Recognition of a carboxylate–amine ligase by a helical minibinder

The site on this carboxylate–amine ligase from Eubacteriales posed a problem of mixed chemistry. Its strands displayed the nonpolar side chains of M80, V82, I84 and L93 among acidic residues such as E14, D63, D69, E70 and D95. A partner had to cover the hydrocarbon without stripping the carboxylates of water and leaving them unpaired.

Target sequence: MNKYILYRNGVYEENEDDGEGREAEELVAVEYGQALDDVLEDILRDIRDDLTSMDEYAKCGADAYGPIDEDYDNAPFNFMGVVIPPAAEKNILIDYTVEVEEQ

Starting binder, 74 residues: MSNKDEYFAGLRLAKRVLEAGGEINIDELIDFLVNDPEGRELVKKLAGDEPTDEEARKVARIAESLYDFLKRIQ

A model of the two together, with the target as the first chain:
């Protein structure tokens, strides 16, 4: 049995010239399972919920993807959120990691 | 290469394919970005750094995911 700990690490706006991010590790959710496959849908849902819970993104299209390198065996796992704010047509990309603790 | 660099390289690539009216075959894209000198140069241009094989593979997978997202919200 493993504890899977979802963190949001950085929020990045699309711009070649002005790309900046907010970097702050924040705990988002905790899931329990035997392997990443067992909790994958829960983690993706937790990311989508995290994205839509932010006031600035509540009206945007949003989705979640991961593990990015399709590595299900070697923590930490990398996940990505994507958000389209309505006003600017800029994608916002959000970096997530999933840490694992054996129980 | 940082996750930010990989994410935006993937995004820029996805946008280029979408704007050209193309589609992504993930196996062909991975082979191109990892093994073809032109593909590796493209990742370097988009990400700002010389990619490792693993980094180029990640860029290809990110591009596929973001292409699907961008196409869905059109």
């Amino acid at each position: 049995m493993n504890k899977y700990i979802l963190y949001r690490n950085g929020v990045y706006e699309e711009n070649e010239d002005d790309g900046e991010g907010r970097e702050a590790e924040e705990l988002v959710a905790v899931e329990y399972g035997q392997a990443l496959d067992d909790v994958l849908e829960d983690i993706l849902r937790d990311i989508r919920d995290d994205l839509t819970s932010m006031d600035e993104y509540a009206k945007c299209g949003a989705d979640a993807y991961g593990p990015i390198d399709e590595d299900y065996d070697n923590a930490p796992f990398n996940f990505m959120g994507v958000v389209i704010p309505p006003a600017a047509e800029k994608n916002i990309l959000i970096d997530y990691t999933v840490e694992v603790e054996e129980q | 290469m940082s996750n930010k660099d990989e994410y935006f390289a993937g995004l820029r690539l996805a946008k280029r394919v979408l704007e050209a009216g193309g589609e992504i075959n993930i196996d062909e894209l991975i082979d191109f970005l990892v093994n073809d000198p032109e593909g590796r140069e493209l990742v370097k241009k988009l990400a700002g750094d010389e990619p490792t094989d693993e980094e180029a593979r990640k860029v290809a997978r990110i591009a596929e995911s973001l292409y699907d997202f961008l196409k869905r919200i059109q």

The binder met the site with helices 1 and 4. All structures and effects on binding described here were computational predictions, and none was measured. Each mutant was made from the best design so far, the incumbent, and its mutations were kept only if it displaced that design.

1. R61H and S65Y changed helix 4, where the arginine had formed a salt bridge with target E70 and touched D69, and the serine had rested against target Y65. Predicted affinity improved over the starting design, and both mutations were carried forward. Binder H61 still touched both acids, without the salt bridge. The new tyrosine hydrogen-bonded to target D63 and lay against target Y65, M80 and V82. Nearby, binder R57 reached target D69, while binder L66 and F69 gave up some packing. The ring probably filled space that serine had left empty, although the two mutations were not separated.

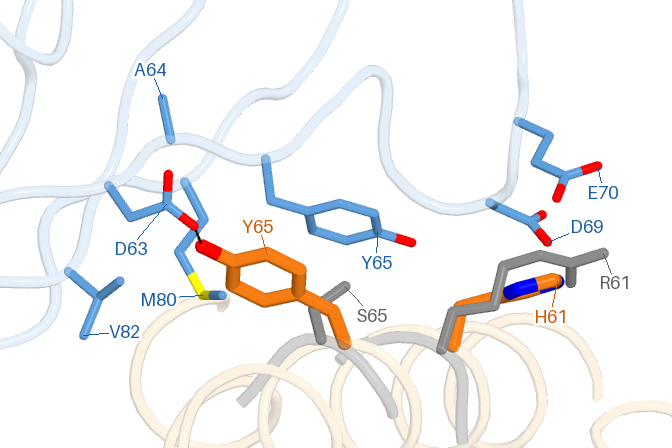
S65Y and R61H, with old side chains in gray, new ones in orange, and target residues including D63, Y65, D69, E70, M80 and V82 in blue. Each close-up shows one of several predicted models, with close polar atoms joined by dashes; some don't hold up in repeat predictions, and the text doesn't count them.

2. K4V replaced a lysine lying against target Y12, and Y65N replaced the tyrosine spanning target D63, Y65, M80 and V82. Modelled binding worsened greatly. The mutant could not be placed on the target with confidence. Asparagine was probably too short and polar to cover the nonpolar patch, but losing the lysine may also have mattered.

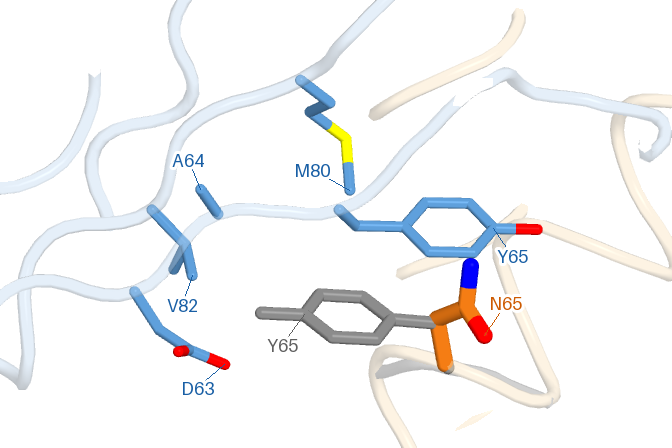
Y65N, laid onto the incumbent's pose, near target D63, Y65, M80 and V82.

3. F8P and F69E exchanged two phenylalanines, the first in contact with target Y12, E13, E14 and L93, the second with target D63, V82 and I84. The result was predicted to be a far looser binder than the incumbent. No reliable complex emerged. Either change was a plausible cause, since proline disrupts helical hydrogen bonding and glutamate would bring negative charge toward target D63.

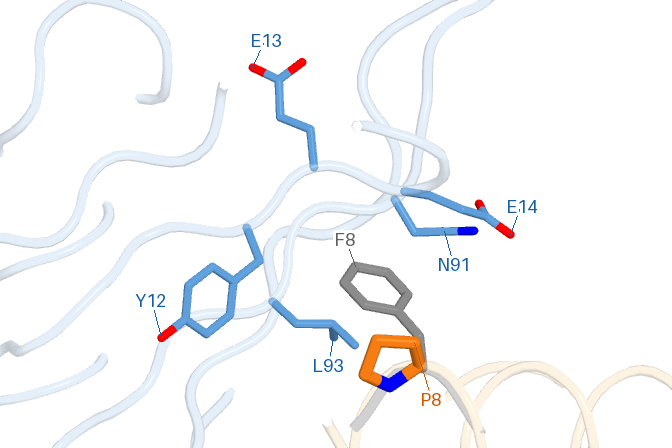
F8P, superimposed on the incumbent's pose, beside target Y12, E13, E14 and L93.

4. F8H altered the ring next to target Y12 and L93, while R57N shortened a side chain touching target D69. Computed affinity declined steeply from the incumbent's. The binding geometry was left uncertain. Histidine, though aromatic, is smaller and more polar than phenylalanine and may have packed poorly, and the second mutation withdrew a positive charge from beside an acidic loop.

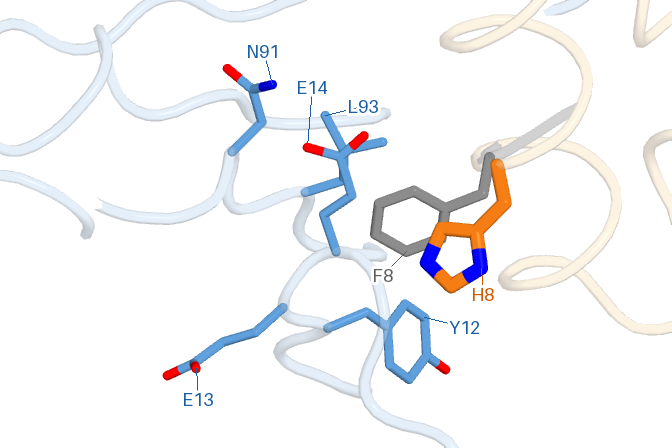
F8H, placed in the incumbent's pose, with target Y12, E14, N91 and L93.

5. K4E and F8Q changed two residues that had shared target Y12, the phenylalanine also reaching target E13, E14 and L93. Together they made predicted binding much worse. No trustworthy arrangement of the chains was found. Losing the ring and reversing a charge near the target's glutamates could each have loosened helix 1.

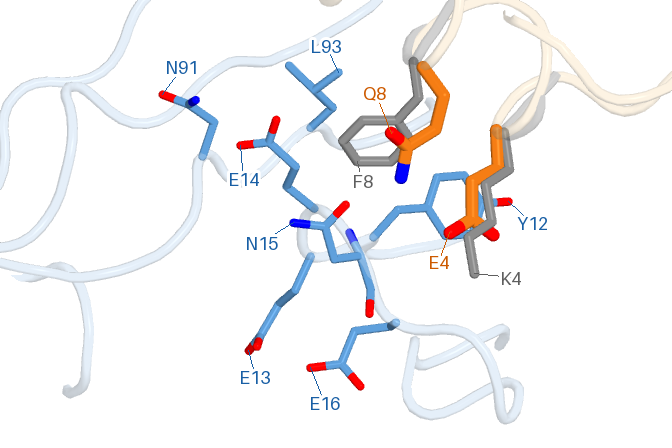
F8Q and K4E, overlaid on the incumbent's pose, near target Y12, E13, E14, E16 and L93.

6. F8H, at the contact with target Y12 and L93, was next paired with K58W, at a lysine lying along target I68 and D69. This mutant was expected to bind far more loosely than the incumbent. Its position on the target was unresolved. The recurrence cast suspicion on histidine at binder position 8, though the bulky tryptophan could have carried its own cost.

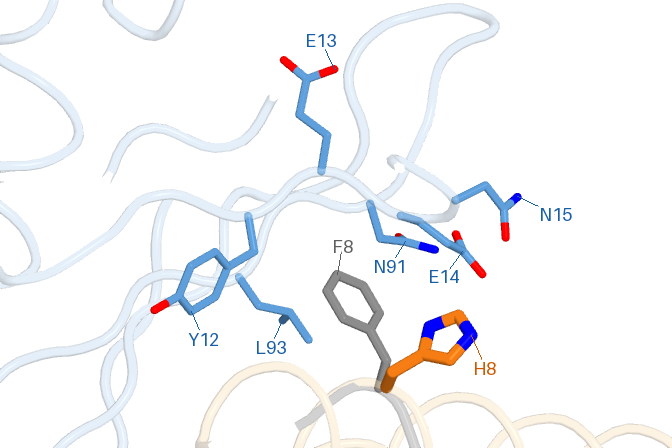
F8H, set onto the incumbent's pose, among target Y12, E13, E14, N15 and L93.

7. L11T replaced a leucine touching target E14, N91 and L93, and K15M replaced the lysine paired with target E14. Predicted affinity declined from the incumbent's. Binder T11 only grazed target N91 and L93, and M15 found no lasting partner. Reduced packing and the missing salt bridge were both likely contributors.

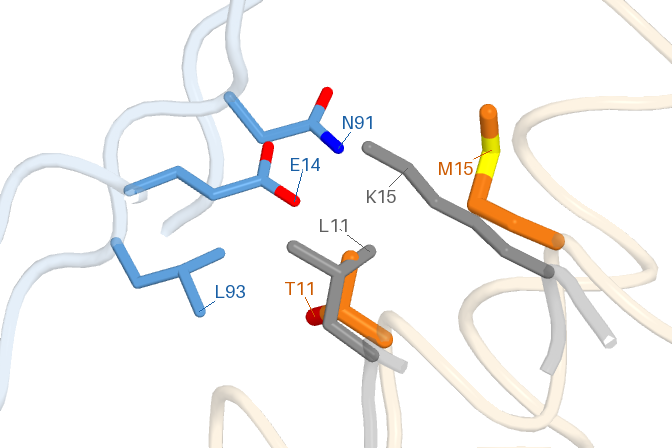
L11T and K15M beside target E14, N91 and L93.

8. H61R restored arginine where histidine had touched target D69 and E70, and Y65Q replaced the tyrosine bonded to target D63. Binding worsened sharply in the model. The salt bridge to target E70 returned, but binder Q65 touched only target Y65. Binder L66 regained target V82, whereas binder Y7 lost target I68 and N78, and binder R57 lost target D69. The ion pair evidently did not compensate, suggesting that tyrosine had supplied the first mutant's gain.

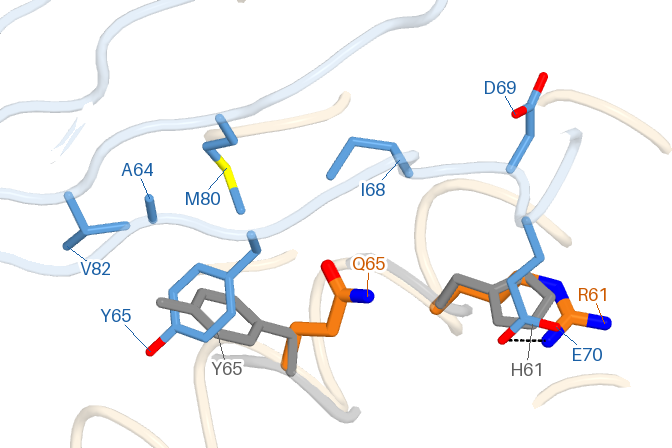
Y65Q and H61R with target Y65, I68, D69, E70, M80 and V82.

9. Y7E and R57E introduced two acids. The tyrosine had hydrogen-bonded to target N78, D95 and the F79 backbone while contacting I68, M80 and L93, and the arginine had touched target D69. The mutant was predicted to be a much looser binder than the incumbent. It adopted no dependable orientation. Repulsion from target D95 and D69 probably compounded the loss of the ring.

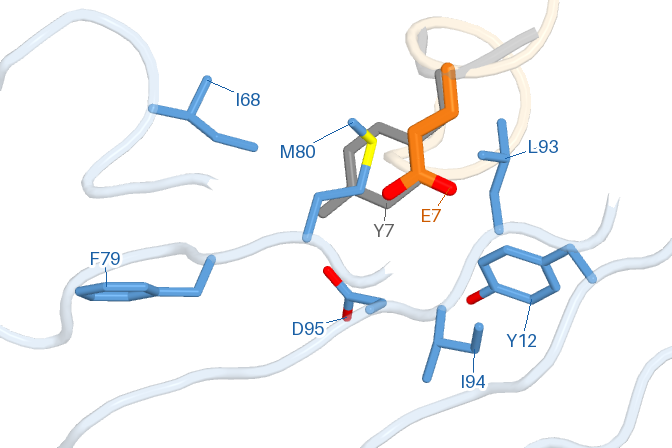
Y7E, laid onto the incumbent's pose, near target I68, F79, M80, L93 and D95.

10. F8Y added a hydroxyl to the ring beside target Y12 and L93, and K15Y replaced the salt-bridge partner of target E14. Computed affinity fell far below the incumbent's. No convincing complex was obtained. Mutant 7 had lost the same bridge with less harm, so the added hydroxyl, or the ring at binder position 15, may have been hard to accommodate.

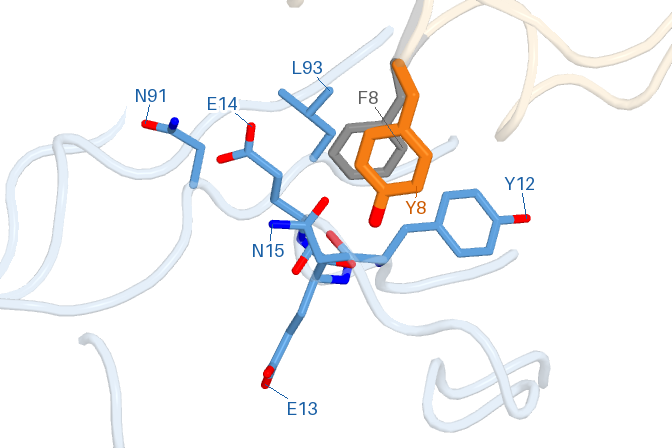
F8Y, superimposed on the incumbent's pose, with target Y12, E13, E14, N91 and L93.

11. H61M replaced the histidine against target D69 and E70, and F69L replaced the phenylalanine against target D63, V82 and I84. Predicted binding improved greatly, and this mutant became the incumbent. Binder M61 kept the same neighbors, while L69 contacted only target V82. The contacts alone did not explain the gain. Leucine may have fitted without crowding target D63, or flexible methionine may have followed the acidic loop better.

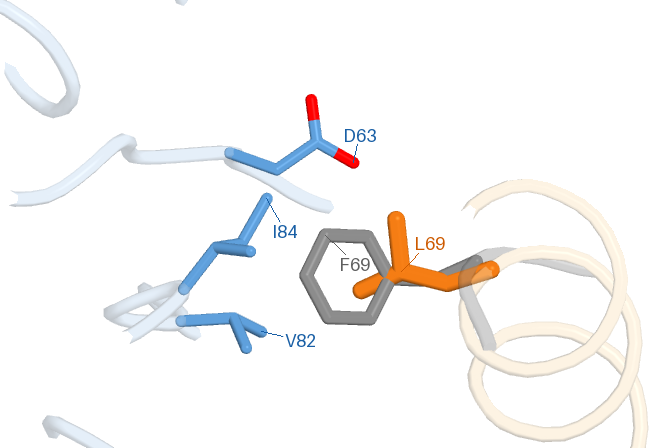
F69L beside target D63, V82 and I84.

12. K4E and K15L removed two lysines, one resting on target Y12 and the other paired with target E14. The resulting binder was modelled as far looser than the new incumbent. Its placement was uncertain. Making helix 1 more negative probably disfavored its approach to this glutamate-rich stretch of the target.

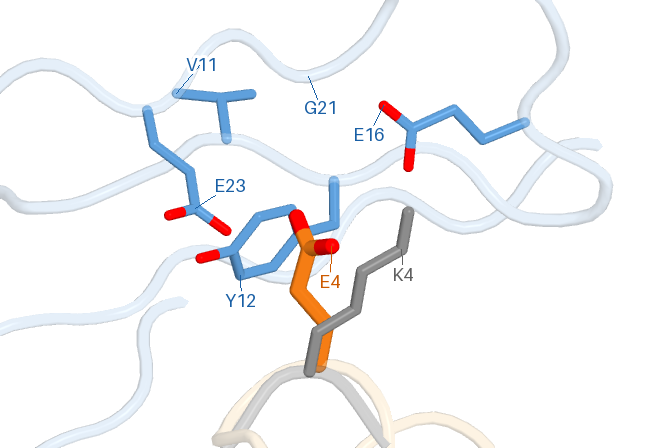
K4E, overlaid on the incumbent's pose, near target Y12, E16 and E23.

13. E54I removed a negative charge close to target D69, and L66A shortened a leucine lying on target M80. Predicted affinity dropped steeply from the incumbent's. No binding mode could be assigned with confidence. Relieving repulsion would ordinarily help, so lost packing at binder position 66 seemed the likelier cause, although neither mutation was tested alone.

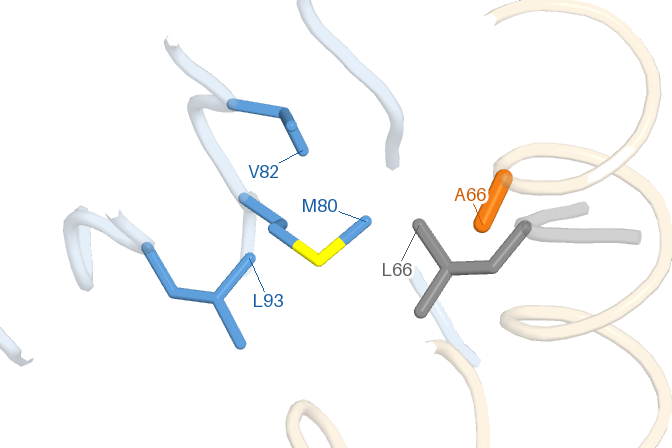
L66A with target M80, V82 and L93.

14. L11F and L69F enlarged two leucines, the first touching target E14, N91 and L93, the second target V82. Computed binding became much worse. Binder F11 lost target L93, binder F69 regained target D63 and I84, and binder Y7 lost its hydrogen bond to target N78. The result fitted a preference for leucine at binder position 69, with the effect of L11F unresolved.

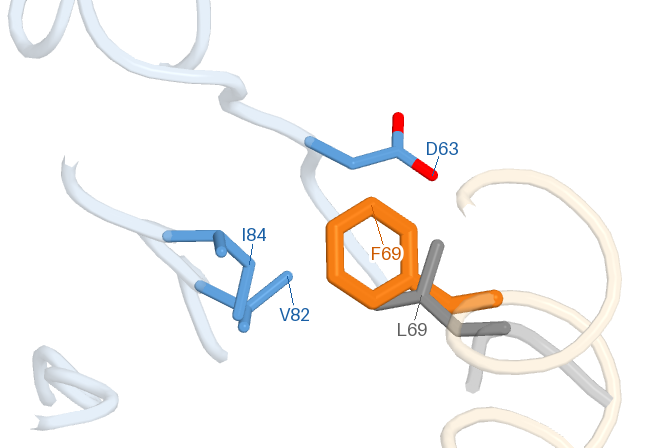
L69F beside target D63, V82 and I84.

15. N3S shortened the asparagine hydrogen-bonded to target D95, and L66I reshaped the side chain on target M80. This binder was expected to be far looser than the incumbent. Its S3 scarcely reached target D95, while I66 still met target M80. These modest changes did not readily explain so large a decline, though β-branched isoleucine may have suited the helix less well.

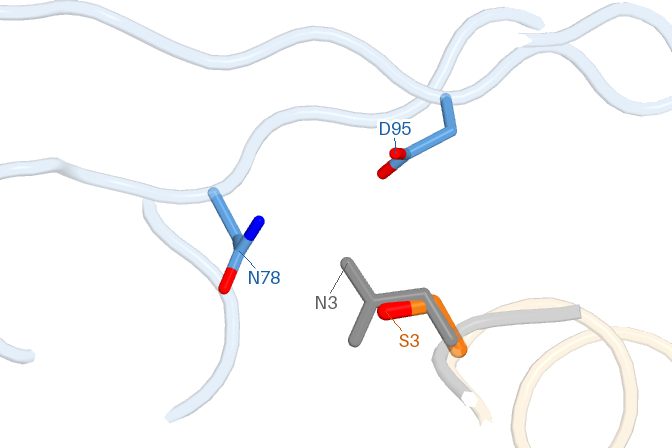
N3S near target N78 and D95.

16. N3H and Y7I replaced residues hydrogen-bonded to target D95, the tyrosine also bonding to target N78 and the F79 backbone. Predicted affinity declined from the incumbent's. Binder H3 lay against target N78 and D95, and binder I7 against target L93 and D95, but the hydrogen bonds were gone, as was the ring's packing with target I68 and M80. The remaining contacts probably made up only part of the loss.

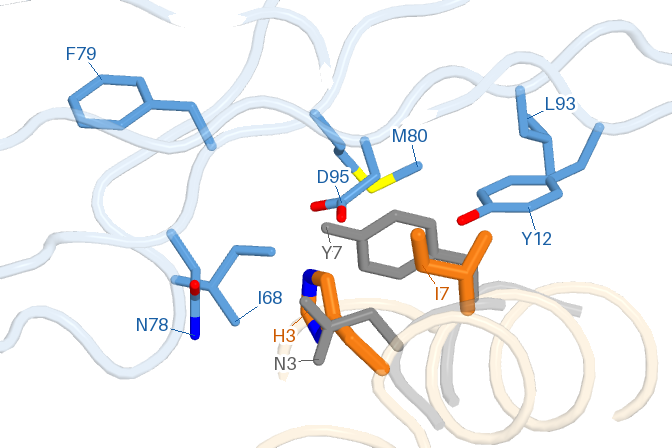
Y7I and N3H with target I68, N78, F79, M80, L93 and D95.

The best design was mutant 11, which differed from the start by R61M, S65Y and F69L. It was predicted to bind far better than the starting design, through a confidently modelled interface.

Final sequence: MSNKDEYFAGLRLAKRVLEAGGEINIDELIDFLVNDPEGRELVKKLAGDEPTDEEARKVAMIAEYLYDLLKRIQ

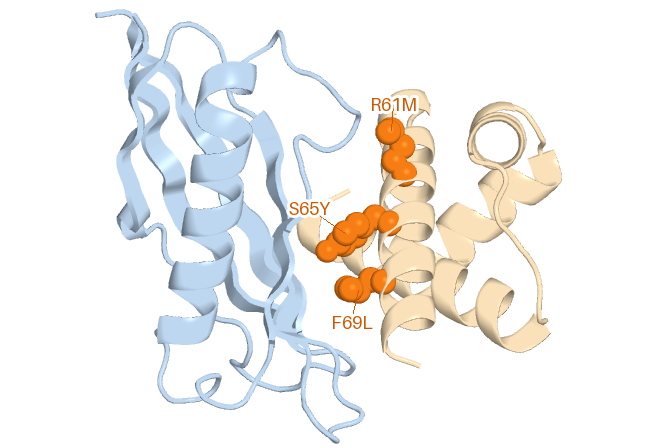
The whole final complex, with the target in pale blue, the binder in pale orange, and side chains that differ from the start as orange spheres.

On binder helix 1, the predictions favored Y7, which combined packing with hydrogen bonds around target N78 and D95, and F8 against target Y12 and L93. Binder N3 and L11 added a hydrogen bond and further packing, while K4 and K15 supplied positive charge near the target's glutamates. On helix 4, they favored tyrosine at position 65, covering target M80 and V82 while bonding to D63, together with leucines at 66 and 69 and methionine at 61. Binder I62 and I73 also made nonpolar contacts but were never varied.

The predictions disfavored new acids facing this acidic surface, any tested replacement of binder F8, smaller polar residues at position 65, and alanine or isoleucine at 66. Neither a salt bridge from binder position 61 nor the wider reach of phenylalanine at 69 was needed. Because mutations always came in pairs, these preferences remained inferences. Overall, the models favored well-fitted nonpolar side chains over the strands, with tyrosines placed where hydrocarbon met carboxylate.